A tryptophan on a loop lies along one edge of this binding site, near two more tryptophans carried on helices. The target is a TetR/AcrR family transcriptional regulator C-terminal domain-containing protein from Actinomycetes, and the binder is a 72-residue minibinder. Every structure and outcome here is a computed prediction, not a laboratory measurement.

Target sequence: MALSRTDIVQAALQLLDEVGLERLSLRGLATKLEVKAATLYWYVKSKQELIDEMAAAMMAAAWQDDVPKPSEPWDVWLTWVARSQRSGMLSRRDGALLAVRSSQTDDQWQAVEGLLHMLQRDGFSLDDAMRGLGALTNFVLGSTLEEQQAMGQKGAVTTMQEPDTFPLSARALTGTKDFDAMFTHGLTLILDGMRLRVRRFEA

Starting binder: DEEDTEDELIELIEKAINAFKSNPTIETVHAIFRVDRKVKKYLANNPHDKHSEKFEKLVRELKGIPFAFVRF

In silico complex, binder last:
Amino acid sequence: MALSRTDIVQAALQLLDEVGLERLSLRGLATKLEVKAATLYWYVKSKQELIDEMAAAMMAAAWQDDVPKPSEPWDVWLTWVARSQRSGMLSRRDGALLAVRSSQTDDQWQAVEGLLHMLQRDGFSLDDAMRGLGALTNFVLGSTLEEQQAMGQKGAVTTMQEPDTFPLSARALTGTKDFDAMFTHGLTLILDGMRLRVRRFEA
Amino acid sequence: DEEDTEDELIELIEKAINAFKSNPTIETVHAIFRVDRKVKKYLANNPHDKHSEKFEKLVRELKGIPFAFVRF
């Protein structure tokens, strides 16, 4: 009976799937909920506030049940985090763009603190831990954003007009891109690079 | 095989959130996800139950702890 903030956010995620992030609006949401725009503004003060809550709800739904034990090493944890992040962003139309446009929260910084604690436990300097997490985060966001753009804009992905002029690039673009393999490969490169840095202190 | 009550879950959620916010370690992060699993199970087993305002607020806070890496 009563409109809840949870109902509003879930309807917004459904609307996102229907129209995409660019066309998402508070007025469109009010129409979908069959309420007046003024009623909606009592719960959500701006599009940015809605974006922040939508991103949080999307990512919360993506947490995998197979969370690593606290004793598991850093690369198991970071693999799980990276795959969960990708899954969450892929669960909704424009989900990666939604995540990129969301504000950073204190809860996110506290989660980063916990991961940094683990990385130091496992031998990383703070600088290497921070920079490794940054590289990983940027890769996951950028890789997933590119994947979603390719799925939603297949015609735009085939924009190479003169493939014979650029034979190496044309080979890279041939066929359907295996996004799972691309993600796994990039994740492996980053984890291997991080592993090399921490390994020099194990002696 | 006894299911937690709503009041027991409220206590577990509060403890996990307080521990995470006061001392964010991988152990307190893991505890957040473990309690979330218990909440998911409880809600699945009680789909028509009316929940207290306190419970709903705490569940929303628990679910709102995002595990997205912060962009540096």

Each design edits the template, meaning the best binder so far. Edits always refer to binder residues.

## Design 1: K57E

What does K57E do to predicted binding? Very little, so the template stays. Neither lysine nor glutamate at this helix 3 position keeps a steady hold on the target, which probably explains why reversing the charge goes unnoticed.

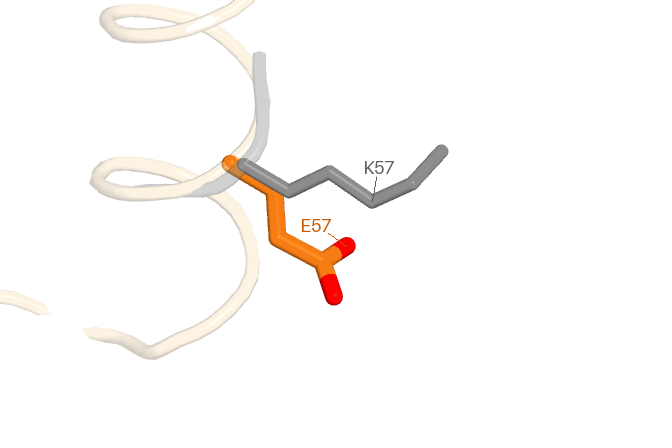
K57E, with no target residue near enough to draw; close-ups show old side chains gray, new ones orange and target residues blue. The close-ups each come from a single predicted structure, whose polar contacts are dashed; some don't hold up in repeat predictions, and the text doesn't count them.

## Design 2: I26S

Does I26S cost us anything? Yes, predicted binding falls, and the edit is dropped. In helix 2, I26 nestles against target P70, W77 and M118. Serine yields no reliable pose, so we can only infer that it is too small and polar for this greasy patch.

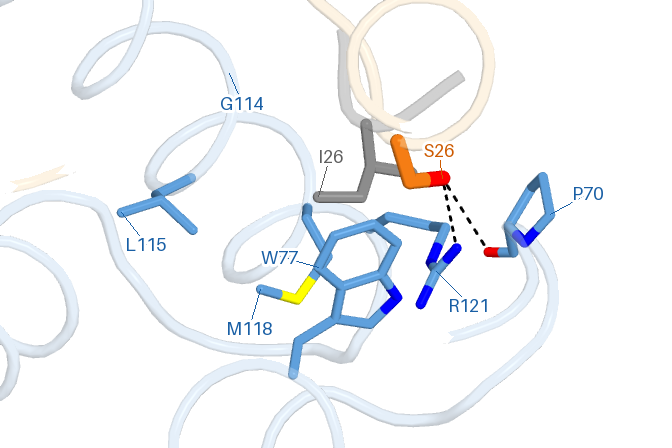
I26S among target P70, W77, M118 and their neighbours.

## Design 3: F33T

True or false: F33T favours binding? False; predicted binding falls sharply. F33, also in helix 2, rests against target W63, V67 and W80. With threonine the binder cannot be placed with confidence, plausibly because a short side chain cannot span these tryptophans. Phenylalanine stays.

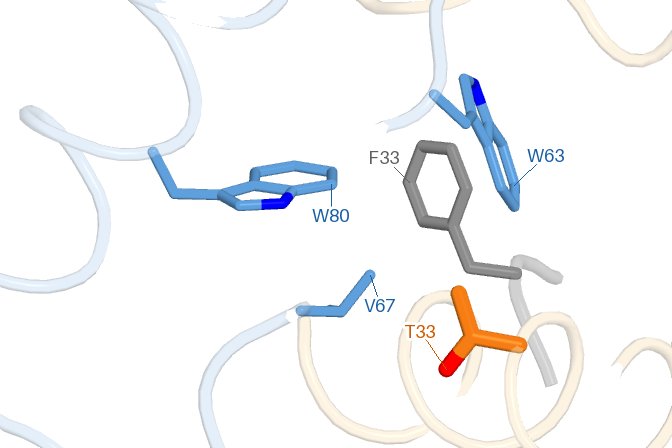
F33T beside target W63, V67 and W80.

## Design 4: F33H

Does F33H favour binding or disfavour it? It strongly disfavours it in the prediction, and we keep the template. The pose is again uncertain. Histidine offers a ring, but a smaller, more polar one, suggesting that the target's tryptophans need hydrophobic bulk as well as flatness.

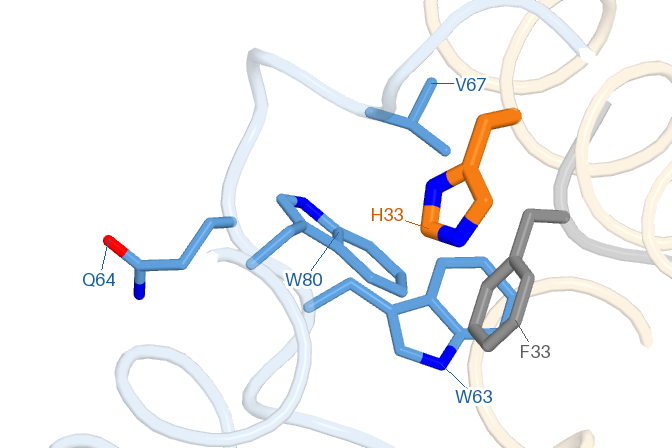
F33H beside target W63, Q64, V67 and W80.

## Design 5: R37K

How does R37K affect expected binding? Hardly at all, and arginine stays. Both side chains merely graze target D65 from helix 2, so exchanging one positive charge for another appears to disturb little.

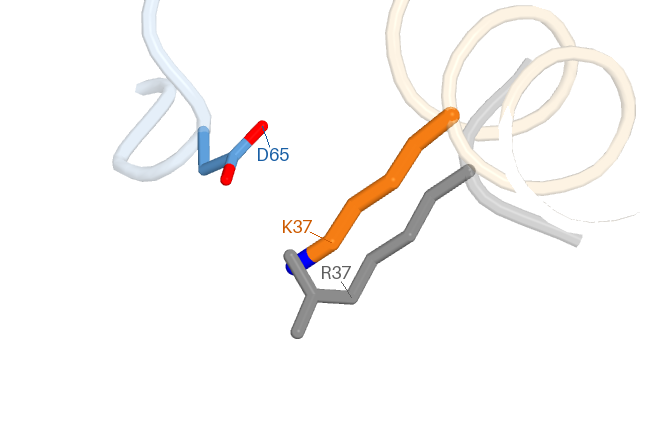
R37K near target D65.

## Design 6: P24K

Is there a price for P24K? Yes, a large loss of predicted binding, so it is discarded. P24 sits in the loop between helices 1 and 2, touching target Q110 and E113. Lysine might seem a partner for that glutamate, yet no dependable pose emerges. Proline's rigidity may be what shapes the turn.

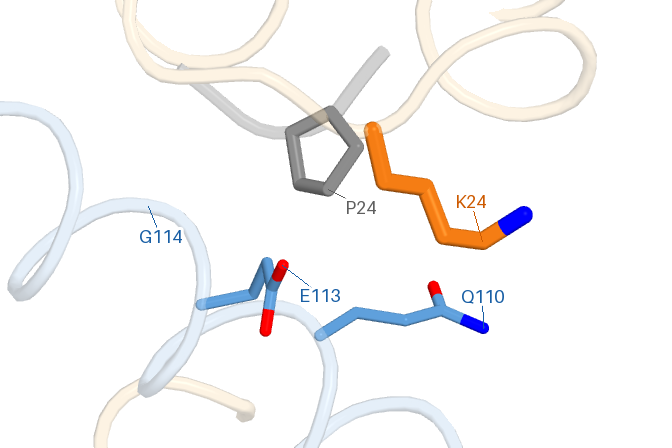
P24K near target Q110, E113 and G114.

## Design 7: V29S

True or false: V29S helps the binder hold on? False; modelled binding weakens and the pose becomes uncertain. V29 in helix 2 only brushes target W77, A111 and G114, so its contacts hardly explain the loss. Valine, which we keep, may also support the binder's own fold.

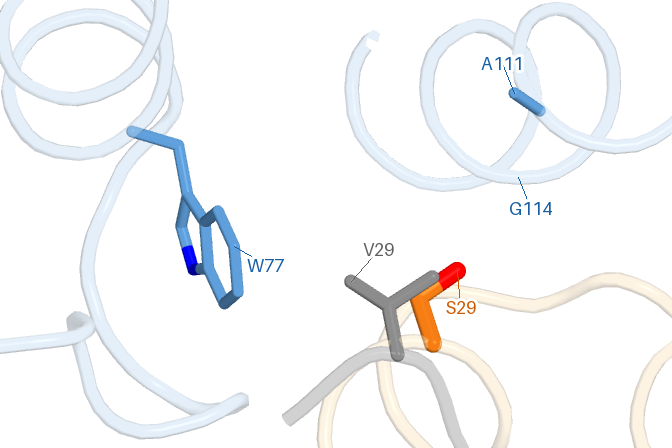
V29S near target W77, A111 and G114.

## Design 8: V70T

Does V70T favour or disfavour binding? The prediction favours it, and this design becomes the template. At the end of helix 3, valine lies against target Q104, Q108, W109 and V112. Threonine instead meets target M59, and its backbone hydrogen-bonds to target Q85.

Elsewhere, binder V29 settles against target W77 and G114, and I26 gains a backbone hydrogen bond with target H117, while a few other contacts lapse. Threonine is about valine's size but more polar, and the gain seems to come from reseating the binder's tail.

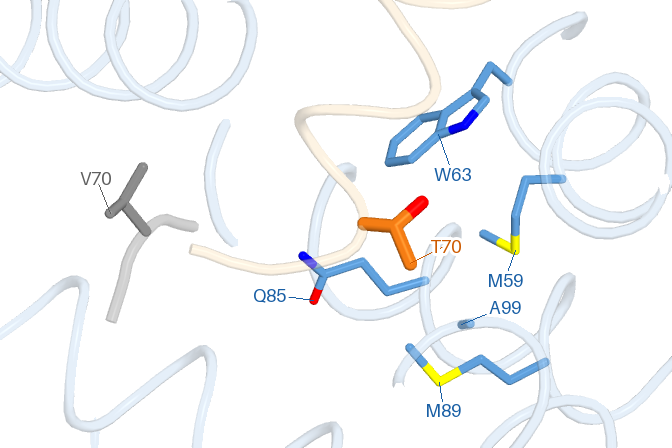
V70T with target M59, W63, Q85, M89 and A99, the old binder overlaid on the new pose.

## Design 9: T70Y

Which way does T70Y move predicted binding? Steeply down, so threonine stays. The pose shifts, and tyrosine leaves target M59 and Q85 for Q104, W109 and V112, much where valine sat. Binder V29 loses its new contacts too. A hydroxyl alone is evidently not enough, and the ring may be too large for threonine's place.

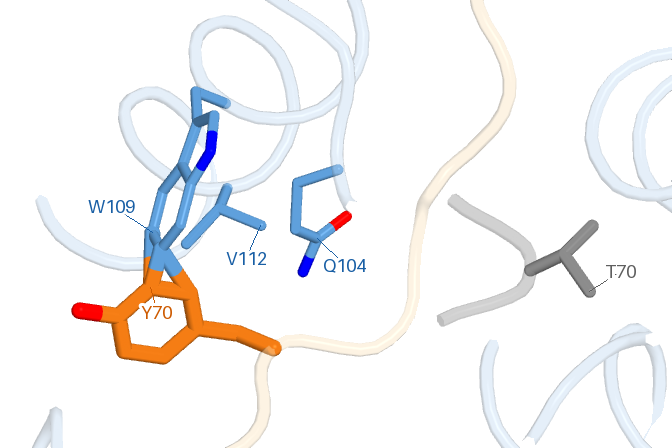
T70Y with target Q104, W109 and V112, the old binder overlaid on the new pose.

## Design 10: P66L

Does P66L cost us anything? No, it gains predicted binding and joins the template. Both proline and leucine in helix 3 touch target W63 and make a backbone hydrogen bond with it. The additions lie elsewhere: binder F20 reaches target A111, K63 reaches target A60, and K40 hydrogen-bonds to the backbone of target W63. Removing proline's constraint may let the helix settle better.

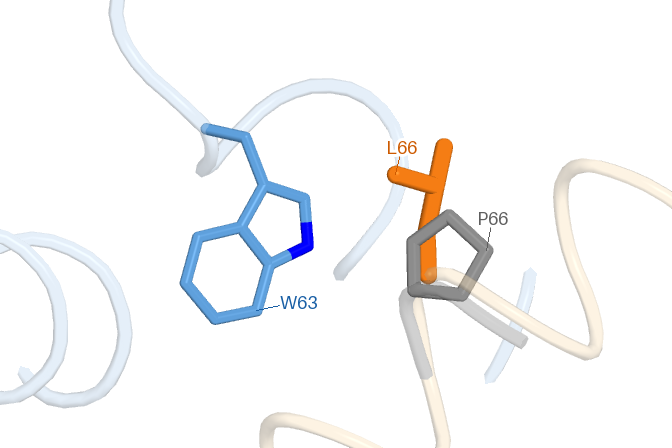
P66L against target W63.

## Design 11: K21H/R60K

True or false: K21H/R60K improves on the template? False; expected binding is about the same, and neither edit is kept. In helix 1, histidine trades lysine's salt bridge with target D107 for a hydrogen bond and touches target Q110. In helix 3, K60 avoids arginine's close approach to the like-charged target R5 but finds no steady partner. The effects may be small or may cancel.

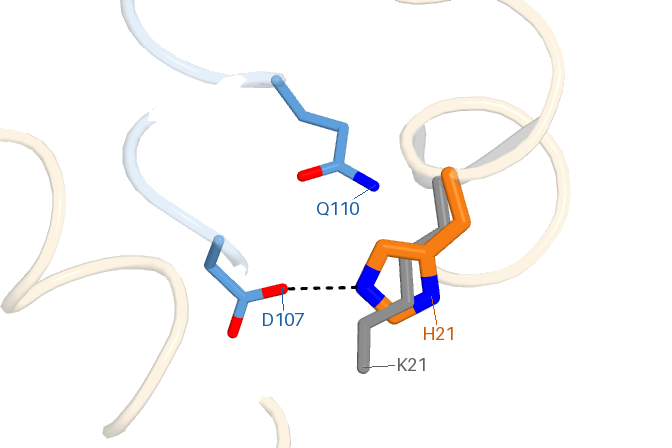
K21H beside target D107 and Q110.

## Design 12: F20Y/F69L

Does F20Y/F69L favour binding or disfavour it? It is predicted to disfavour it, so both phenylalanines stay. In helix 1, tyrosine still touches target Q110, and swaps packing against target A111 for a hydrogen bond to its backbone. In helix 3, leucine keeps target W63 and A111 but loses L115 and the backbone bond with Q85. Binder K21 also loses its salt bridge. Leucine may underfill its pocket, though neither edit is tested alone.

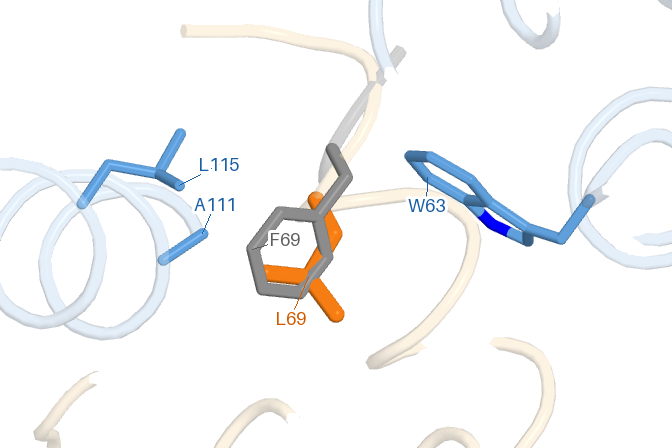
F69L among target W63, A111 and L115.

## Design 13: F20M

What does F20M do to modelled binding? It leaves it roughly level, and the template stands. Methionine keeps target Q110 but lets go of A111. The binder's K21 salt bridge lapses while its tail gains contacts with target Q104 and V81. A ring seems optional at position 20.

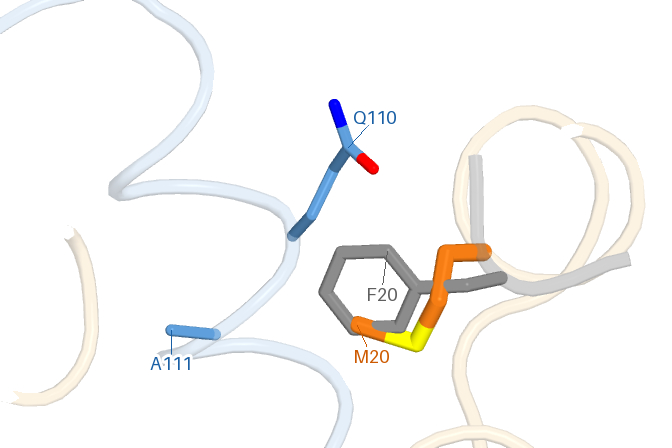
F20M beside target Q110 and A111.

## Design 14: H30Y/D36N

Does H30Y/D36N cost any binding? No, predicted binding improves, and both helix 2 edits enter the template. Tyrosine keeps histidine's contacts with target V67, K69, P70 and W77 and adds P68. Aspartate only skims target A60 and W63, whereas asparagine, whose amide can donate a hydrogen bond, engages the A60 backbone.

Binder K40 shifts from target A60 to the A61 backbone and forms a salt bridge with target D65, while binder F33 reaches target W77. Either edit, or both, could account for the gain.

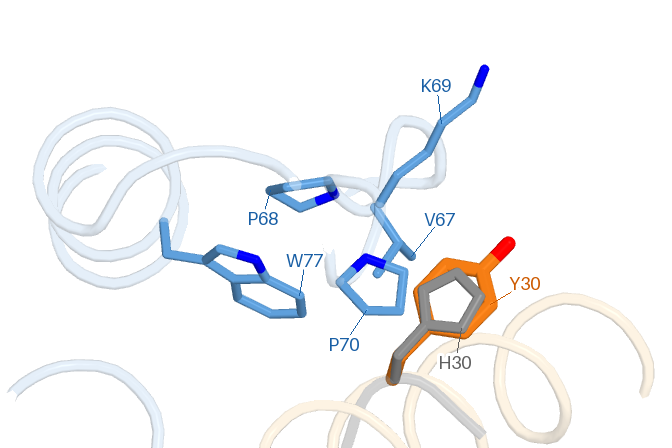
H30Y along target V67, P68, K69, P70 and W77.

## Design 15: Y30T/L66Y

True or false: Y30T/L66Y strengthens binding? False; the predicted loss is large, and both edits are dropped. Threonine keeps target P70 and W77 but no longer covers V67, P68 or K69. Y66 retains leucine's contacts with target A60 and W63. Binder F33, R37 and R60 also lose interactions. The uncovered target loop casts suspicion on Y30T, but the pair cannot be separated.

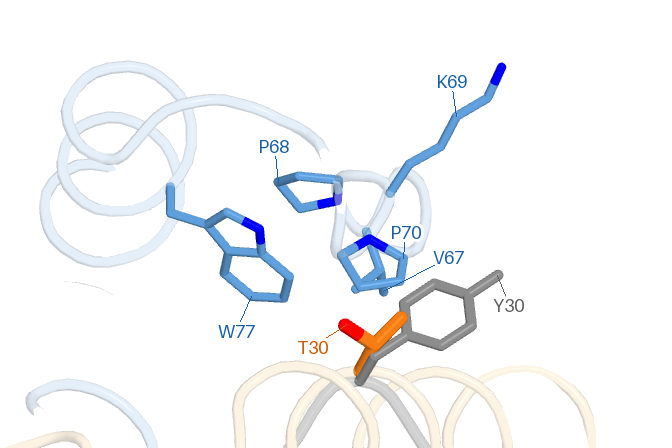
Y30T along target V67, P68, K69, P70 and W77.

## Design 16: F67Y

Does F67Y favour or disfavour binding? Neither, the prediction suggests, so phenylalanine stays. In the template, this helix 3 ring lies against target A55, A56, M59, A99 and S102. Tyrosine sits similarly and hydrogen-bonds to S102 and the A99 backbone, while binder L66 loses its backbone bond with target W63. The new bonds may only repay the cost of taking a hydroxyl out of water.

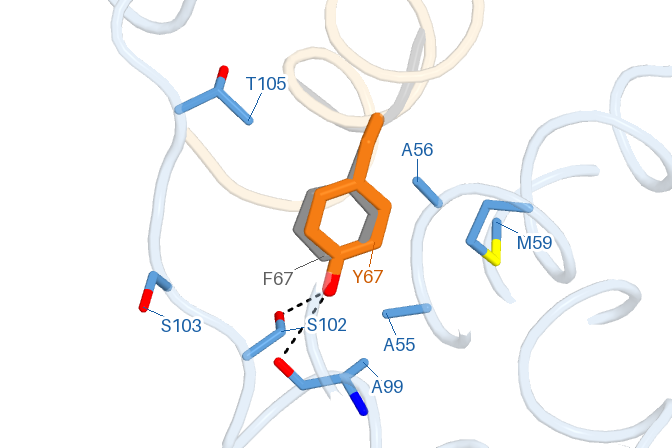
F67Y among target A55, A56, M59, A99, S102 and their neighbours.

## Design 17: I26V/R71K

What is the effect of I26V/R71K on predicted binding? Next to none, and the template is unchanged. Valine preserves isoleucine's contacts with target P70, W77, M118 and H117, suggesting that it supplies the hydrophobic surface serine lacks. In the tail, lysine keeps arginine's hydrogen bonds to the backbone of target V100 and S102 and adds A99, but gives up packing against target V100 and L141.

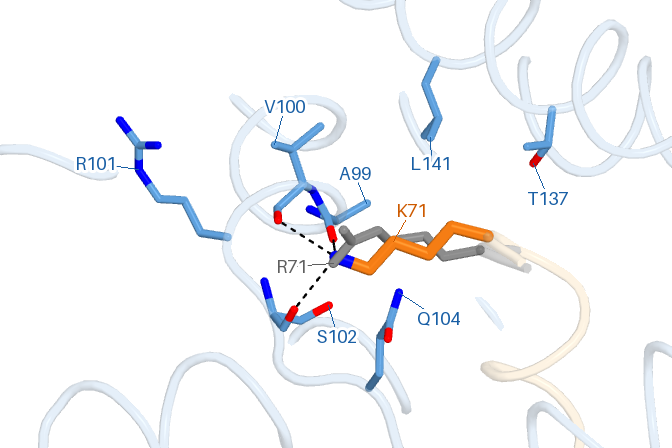
R71K near target A99, V100, S102, L141 and their neighbours.

## What this target wants

The best design carries H30Y/D36N/P66L/V70T. It has a confidently modelled interface and is predicted to bind far better than the starting binder.

Final sequence: DEEDTEDELIELIEKAINAFKSNPTIETVYAIFRVNRKVKKYLANNPHDKHSEKFEKLVRELKGILFAFTRF

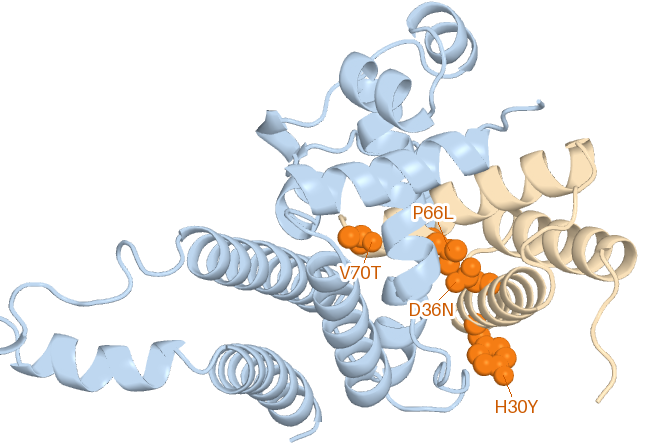
The final complex, with the target pale blue, the binder pale orange and side chains that differ from the start as orange spheres.

The predictions favour a hydrophobic face on binder helix 2, set against target W63, W77 and W80. That means phenylalanine at 33, isoleucine or valine at 26, and valine at 29, with proline at 24 in the preceding turn. Tyrosine at 30 and asparagine at 36 are favoured as a pair.

Toward the binder's tail, they favour leucine over proline at 66, a small polar threonine at 70 and, less certainly, phenylalanine at 69. Position 67 accepts phenylalanine or tyrosine, and 71 appears to take arginine or lysine. There is also latitude at 20 for methionine, at 37 for lysine and at 57 for the opposite charge.

The changes to avoid, by these predictions, are smaller, more polar side chains at 26, 29 and 33, lysine at 24 and tyrosine at 70, along with the pairs F20Y/F69L and Y30T/L66Y.